# Designing a minibinder for replication factor C subunit 5

The starting design is an 89-residue minibinder that lays its third and fourth helices against a mostly helical face of replication factor C subunit 5, from lamiid plants. The target sequence may cover just one domain.

Target: MQSTHMASQQITEEAVYLCTGNPLPKDIEQISYWLLNEPFAISCKRISEIKTRKGLALVDIVREVTMFVFKIKMPADVRVQLINEMADVEYRLTFGCNDKLQLGSLISAFTRARSALVAAAK

Starting design: GRSALRRRLKDILKEGLLSGDVDRAYRRFAAAIRRNEDAAEIIIEVLFEVYDEFDEEADDDRKRLFTRVILRIFRAIRLLRRRRRRRRQ

The predicted pose of the binder on its target:
């Protein structure tokens, strides 16, 4: 009985998130982890799956991931370049460009940023 | 000078975040950029400074608004840089 009450409270908060269409914070953290750590093909597959399963708009994912990138400590040049590429993706999505191509662009932007981070660490 | 431009850009951004009017904030930023062709690096610095001040006190809705403004401003900076390269040729 006690766990049902607590689960009901948690479910109500998630239902509000889902009703508003905003991605859950934990989902954005998972997507950001994939973008920063996984190969292109894995990121593409897993982000596509969660996007479809939860009915997320790619443009909202890009906006939330940008907010996450502001929290990460990285060289200013790398962060600026990554945000520039994300701004281009966001812009093209508002014009109705192909989501699959824009997801690939987002993942490629992170692949380039990861390479730059490795180079800067040397 | 640079100090006056920095203060003006911070004020524009903060006013836009308080009002919630993304389009107005962008238009005022774009106008300020057009009047100062070498402003791009100052704009980037201002955006990160305001975010650092903002992160601890802002709710999620205000952070989302800030992010939309940032993304638009980055596009404006790219357009200004293209115009400067074109004119130098």
């Amino acid at each position: 009985m006690q766990s049902t009450h607590m689960a009901s409270q948690q479910i109500t908060e998630e239902a509000v998130y889902l009703c508003t269409g905003n991605p859950l914070p934990k989902d954005i953290e998972q997507i950001s982890y994939w973008l920063l750590n996984e190969p292109f093909a894995i990121s593409c597959k897993r982000i596509s799956e969660i996007k479809t399963r939860k009915g997320l708009a790619l443009v909202d994912i890009v906006r939330e991931v940008t907010m996450f990138v502001f929290k990460i400590k990285m060289p200013a040049d790398v962060r600026v370049q990554l945000i520039n590429e994300m701004a281009d993706v966001e812009y093209r999505l508002t014009f109705g460009c192909n989501d699959k191509l824009q997801l690939g662009s987002l993942i490629s932007a992170f692949t380039r940023a990861r390479s730059a981070l490795v180079a800067a660490a040397k | 000078g640079r100090s006056a431009l920095r203060r003006r850009l911070k004020d524009i951004l903060k006013e836009g975040l308080l009002s919630g009017d993304v389009d107005r904030a962008y238009r005022r930023f774009a106008a300020a950029i057009r009047r100062n062709e070498d402003a791009a690096e100052i704009i980037i610095e201002v955006l990160f400074e305001v975010y650092d001040e903002f992160d601890e006190e802002a709710d999620d809705d205000r952070k989302r608004l800030f992010t939309r403004v940032i993304l638009r401003i980055f596009r404006a900076i790219r357009l200004l840089r293209r115009r400067r390269r074109r004119r130098r040729q």

The binder's I44, F48, Y51, I70 and F74 meet a nonpolar patch formed by the target's F70, V80 and I83. On either side, binder R64 and R78 form salt bridges with target E64 and D88.

All structures and effects on binding described here are computed, not measured. Each candidate carries mutations in the binder and is compared with the incumbent, the best design so far.

## 1. R68K + R75F

Binder R68 rests against the like-charged target R63, and binder R75 against target Y91. What do a lysine and a phenylalanine do here?

Predicted affinity is lower, and the starting design stays. The candidate has no reliable pose, so contacts cannot explain the drop. Lysine does keep a positive charge at position 68.

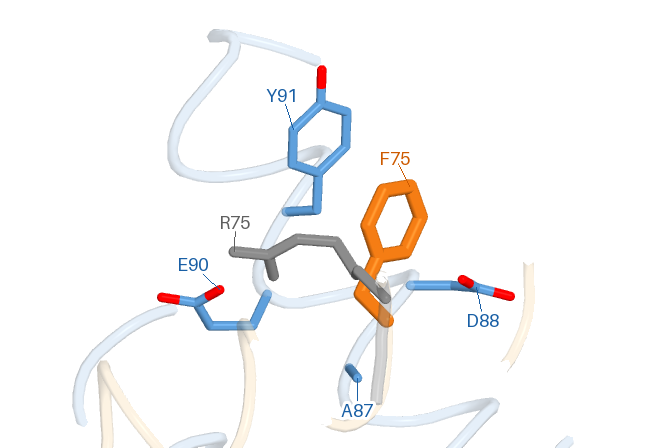
R75F near target A87, D88, E90 and Y91, with the old side chain gray, the new one orange and target residues blue. Dashes in these pictures mark polar contacts in a single prediction; a bond that most other predictions lack is treated as absent in the text.

## 2. I70V + L71V

Binder I70 touches target F70, while binder L71 sits among target T66, A87 and E90. What if both shrink to valine?

Predicted affinity is much lower, and the binding pose becomes uncertain. Valine may be too short to fill leucine's space, though either mutation could be responsible.

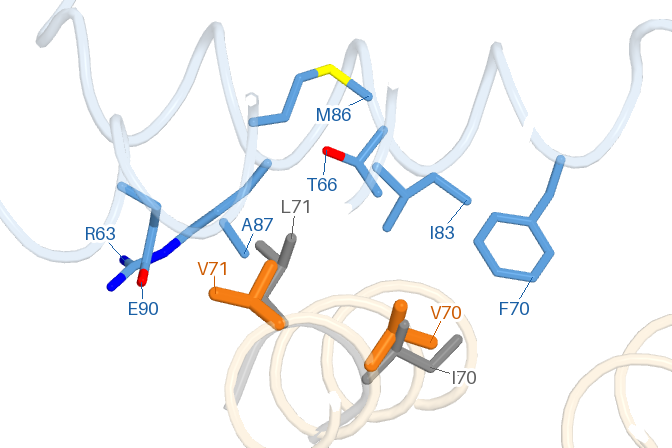
I70V + L71V, overlaid on the earlier design's pose, near target T66, F70, A87 and E90.

## 3. A32V + Y51F

Binder A32, in helix 2, has no lasting target contact, and Y51, in helix 3, leans on target F70. How does the design fare with a larger residue at 32 and no hydroxyl at 51?

Predicted affinity is higher, and both mutations enter the incumbent. V32 stays off the interface, while F51 reaches target M67 and K71 as well as F70. A plain ring probably suits these greasy side chains, although V32 could contribute through the fold.

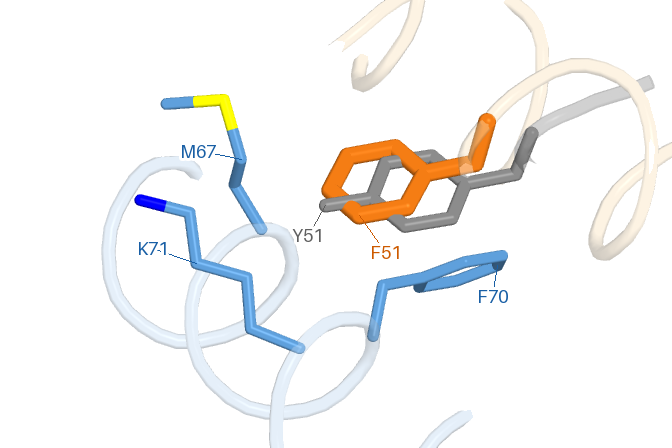
Y51F beside target M67, F70 and K71.

## 4. F51K + F74Y

Binder F51 covers target M67, F70 and K71, and binder F74 lies on target V80, I83 and N84. What follows from adding a charge at one site and a hydroxyl at the other?

The candidate's predicted affinity is far lower, with no dependable pose. Both mutations bring polar groups to largely nonpolar surfaces, where shedding water may be costly.

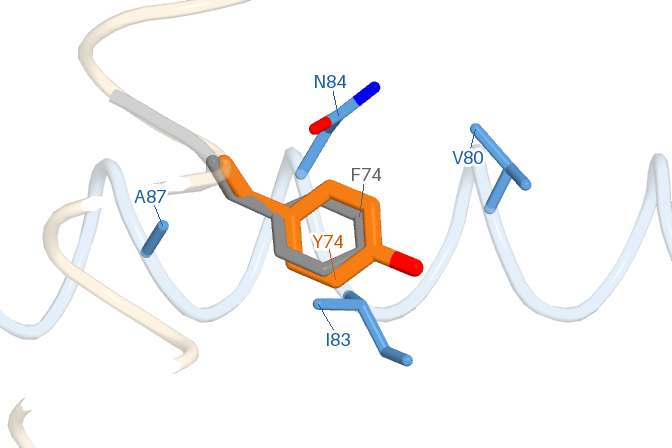
F74Y with target V80, I83, N84 and A87.

## 5. L47N + D55G

In binder helix 3, L47 grazes target F70 and D55 grazes target K71. How do asparagine and glycine compare?

They give lower predicted affinity. N47 meets target F70 and binder T67 gains target M67, but G55 makes no lasting contact. Binder F48 loses target V80 and I83, and binder F51 loses target M67. Both new residues are poor helix formers and may unsettle the helix carrying these rings.

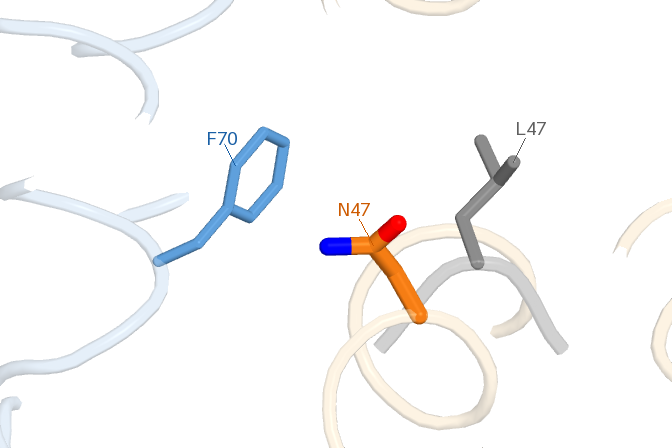
L47N next to target F70.

## 6. F51Y + L71Y

Binder F51 contacts target M67, F70 and K71, and binder L71 contacts target T66, A87 and E90. What happens with tyrosine at both?

Predicted affinity is much lower, and no pose can be trusted. The starting design docked with Y51, so suspicion falls mainly on Y71, whose ring may be too bulky for leucine's niche.

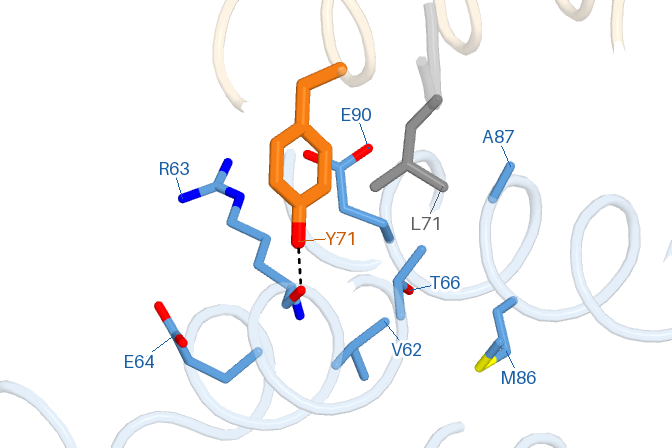
L71Y among target R63, T66, M86, A87 and E90.

## 7. I33M + T67V

Binder I33 has no stable contact with the target, while T67, in helix 4, touches target R63 and T66. What do methionine and valine bring?

This pair has higher predicted affinity and is carried forward. M33 remains off the interface, and V67 keeps threonine's partners while adding target M67. Swapping a hydroxyl for a methyl plausibly improves nonpolar packing, but its effect is not separated from that of M33.

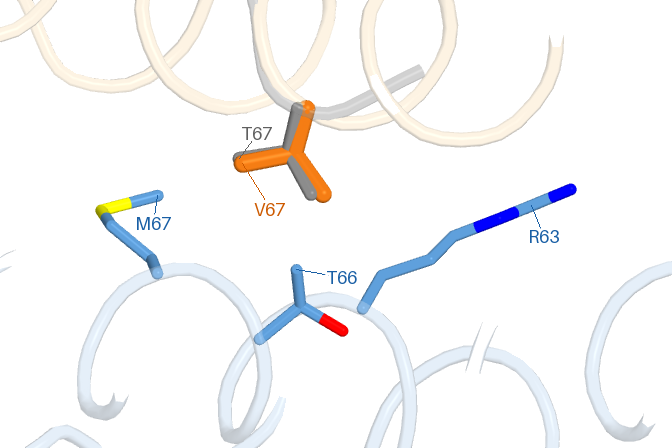
T67V against target R63, T66 and M67.

## 8. F48M + R64L

Binder F48 packs against target F70, R79 and I83. Binder R64 touches target N22 and pairs with target E64. How do two nonpolar, aliphatic replacements perform?

Their predicted affinity is far lower. M48 keeps target F70 and R79 but loses I83, and L64 touches target E64 with no salt bridge. Losing the broad ring and losing the charge pair could both matter.

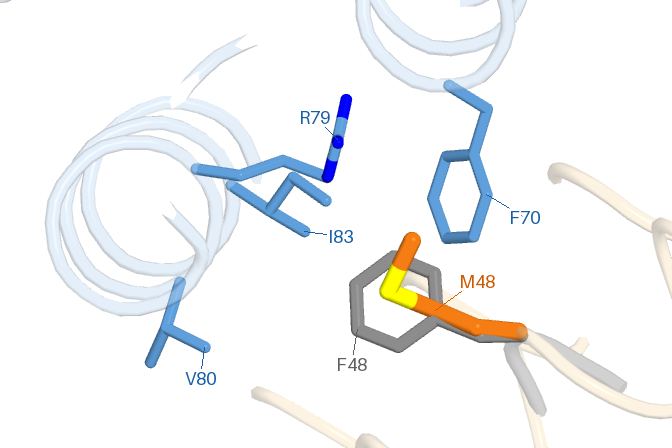
F48M with target F70, R79, V80 and I83.

## 9. I70A + R78Q

Binder I70 meets target F70. Binder R78 rests on target N84, hydrogen-bonds to its backbone and forms a salt bridge with target D88. What comes of shortening both side chains?

Predicted affinity is much higher, and this becomes the incumbent. A70 still touches target F70, which now also meets binder F66, and binder R64 packs against target E64. Q78 keeps the N84 contacts, but the D88 salt bridge disappears, as does one between binder D55 and target K71. Alanine may let the helix settle more snugly around the target's ring, though this pair alone cannot assign credit.

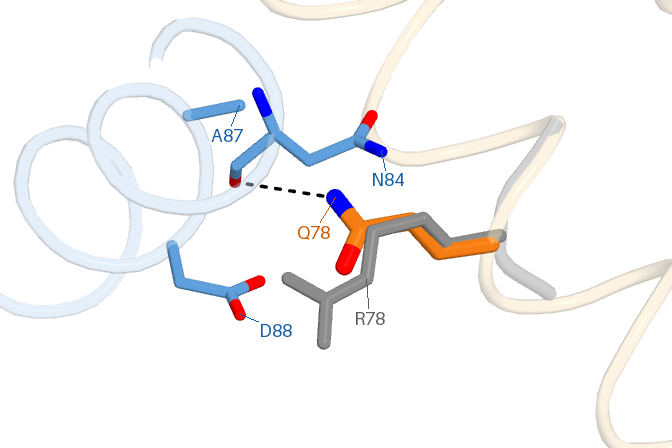
R78Q near target N84, A87 and D88.

## 10. L9S + Q78R

Binder L9, in helix 1, makes no regular target contact, and Q78 hydrogen-bonds to the backbone of target N84. What do a serine and the return of arginine change?

Predicted affinity is about the same, and the incumbent stands. S9 stays off the interface. R78 regains target D88 but lacks the backbone bond, and binder D60 loses a hydrogen bond to target Y17. This hints that A70 drove the previous gain.

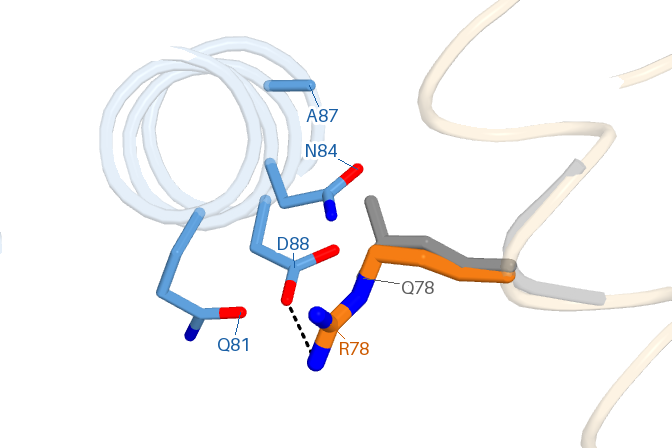
Q78R near target Q81, N84, A87 and D88.

## 11. L47M + R64V

Binder L47 brushes target F70, while binder R64 touches target N22 and forms a salt bridge with target E64. What is the effect of methionine and valine?

Predicted affinity comes out lower. M47 remains marginal, and V64 only skims target E64 and M67. The loss of arginine's reach and charge is the likelier cause.

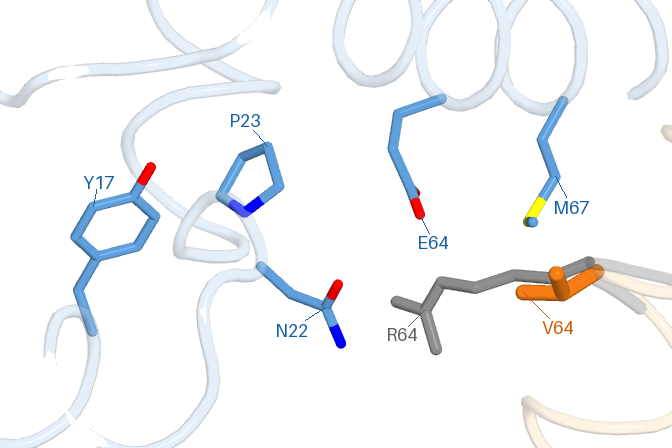
R64V with target Y17, N22, P23, E64 and M67.

## 12. D55Y + F74V

Binder D55 lightly touches target K71, and binder F74 spans target V80, I83 and N84. What if one position gains a ring and the other loses one?

The result is lower predicted affinity. Y55 packs against target K71, and V74 trades target V80 for A87. Binder L47 and Q78 gain contacts, but F48 also loses target V80, and D60 loses target Y17. Thinner coverage of the nonpolar patch may outweigh the gains.

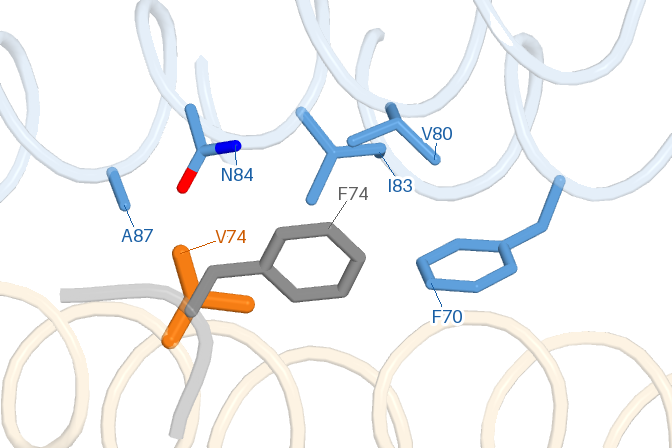
F74V near target V80, I83, N84 and A87.

## 13. F48Y + F74L

Binder F48 and F74 share target V80 and I83, with F48 also on target F70 and R79, and F74 on target N84. How do these conservative swaps turn out?

Predicted affinity is far lower. Y48 loses target V80, L74 contacts only target A87, and binder Q78 stops packing against target N84. Binder L47 gains target F70, but the patch appears to need phenylalanine's particular shape at one or both sites.

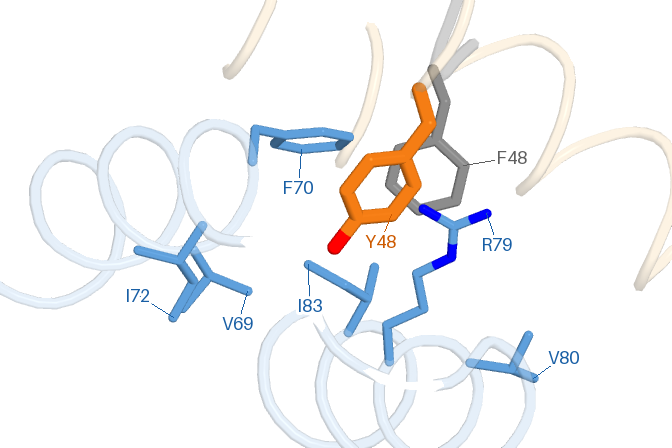
F48Y with target F70, R79, V80 and I83.

## 14. D60E + Q78R

Binder D60 hydrogen-bonds to target Y17, and binder Q78 to the backbone of target N84. What does lengthening both do?

Predicted affinity is essentially unchanged, so neither is kept. E60 only brushes target Y17 and M67, while R78 keeps the backbone bond and adds the salt bridge to target D88. The effects may cancel, or both may be small.

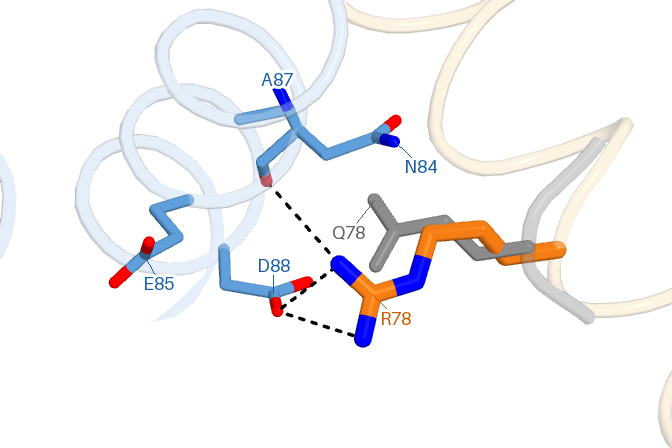
Q78R beside target N84, E85, A87 and D88.

## 15. R75D + R82A

Binder R75 pairs with target D88 and rests on target Y91, while binder R82 has no lasting contact. What happens when one charge is reversed and the other removed?

Predicted affinity holds roughly level, leaving the incumbent in place. D75 touches target A87 and Y91 but sits near the like-charged D88, and A82 stays clear. Binder D60 and R64 lose target Y17 and N22, respectively. The contacts do not explain this tolerance, though water may screen the charges.

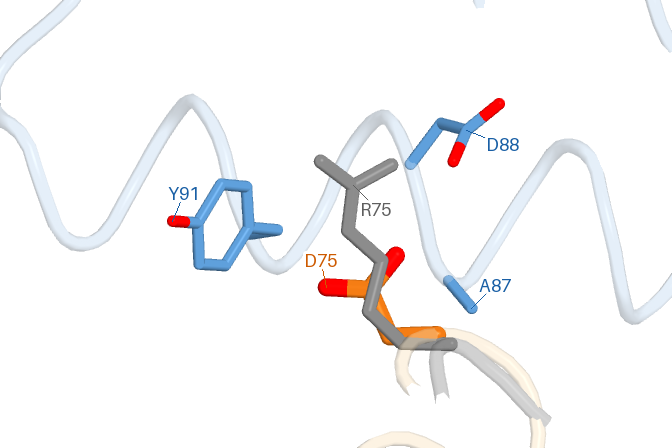
R75D near target A87, D88 and Y91.

## 16. R64K + A70E

Binder R64 contacts target N22 and E64, and binder A70 sits against target F70. How do lysine and glutamate fare?

Predicted affinity is much lower, and the pose is unreliable. Lysine preserves the positive charge, so the likelier problem is a larger, charged glutamate pressed against the target's ring.

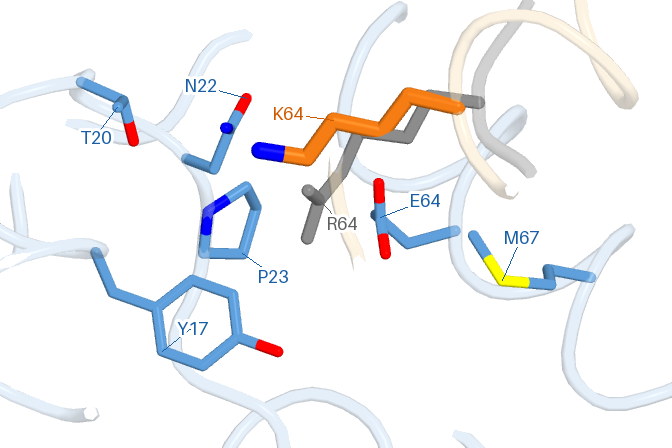
R64K, overlaid on the earlier design's pose, near target Y17, N22, P23 and E64.

## The resulting design

Candidate 9 is the best overall, carrying A32V + I33M + Y51F + T67V + I70A + R78Q. Its interface is modelled with confidence, and its predicted affinity is much higher than the starting design's.

Final design: GRSALRRRLKDILKEGLLSGDVDRAYRRFAAVMRRNEDAAEIIIEVLFEVFDEFDEEADDDRKRLFVRVALRIFRAIQLLRRRRRRRRQ

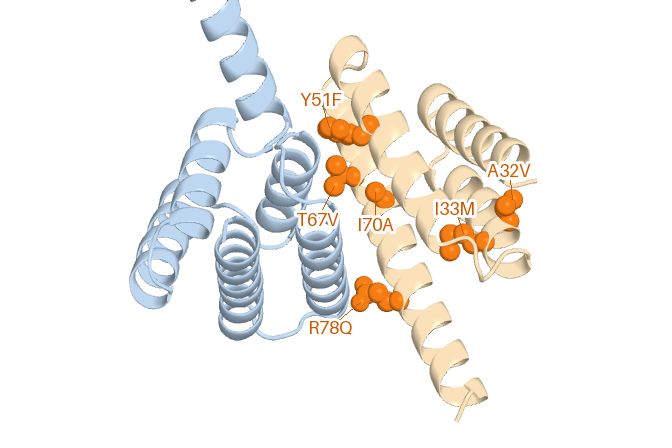
The final complex, with the target pale blue, the binder pale orange and side chains that differ from the start as orange spheres.

## What this target wants

Because mutations came in pairs, preferences at single positions are inferences. The predictions favor a closely fitted nonpolar core, with binder phenylalanines at 48, 51 and 74 covering target M67, F70, V80 and I83, supported by binder I44 and F66. They also favor a small alanine at binder position 70, valine at 67 and leucine at 71.

Among the binder's polar positions, arginine at 64, facing target E64, is worth keeping. Position 78 accepts glutamine or arginine, and a salt bridge to target D88 from 75 or 78 brings no clear predicted benefit.

The predictions argue against charges at binder positions 51 and 70, hydroxyls or non-aromatic replacements at 48 and 74, resizing L71, and poor helix formers in helix 3.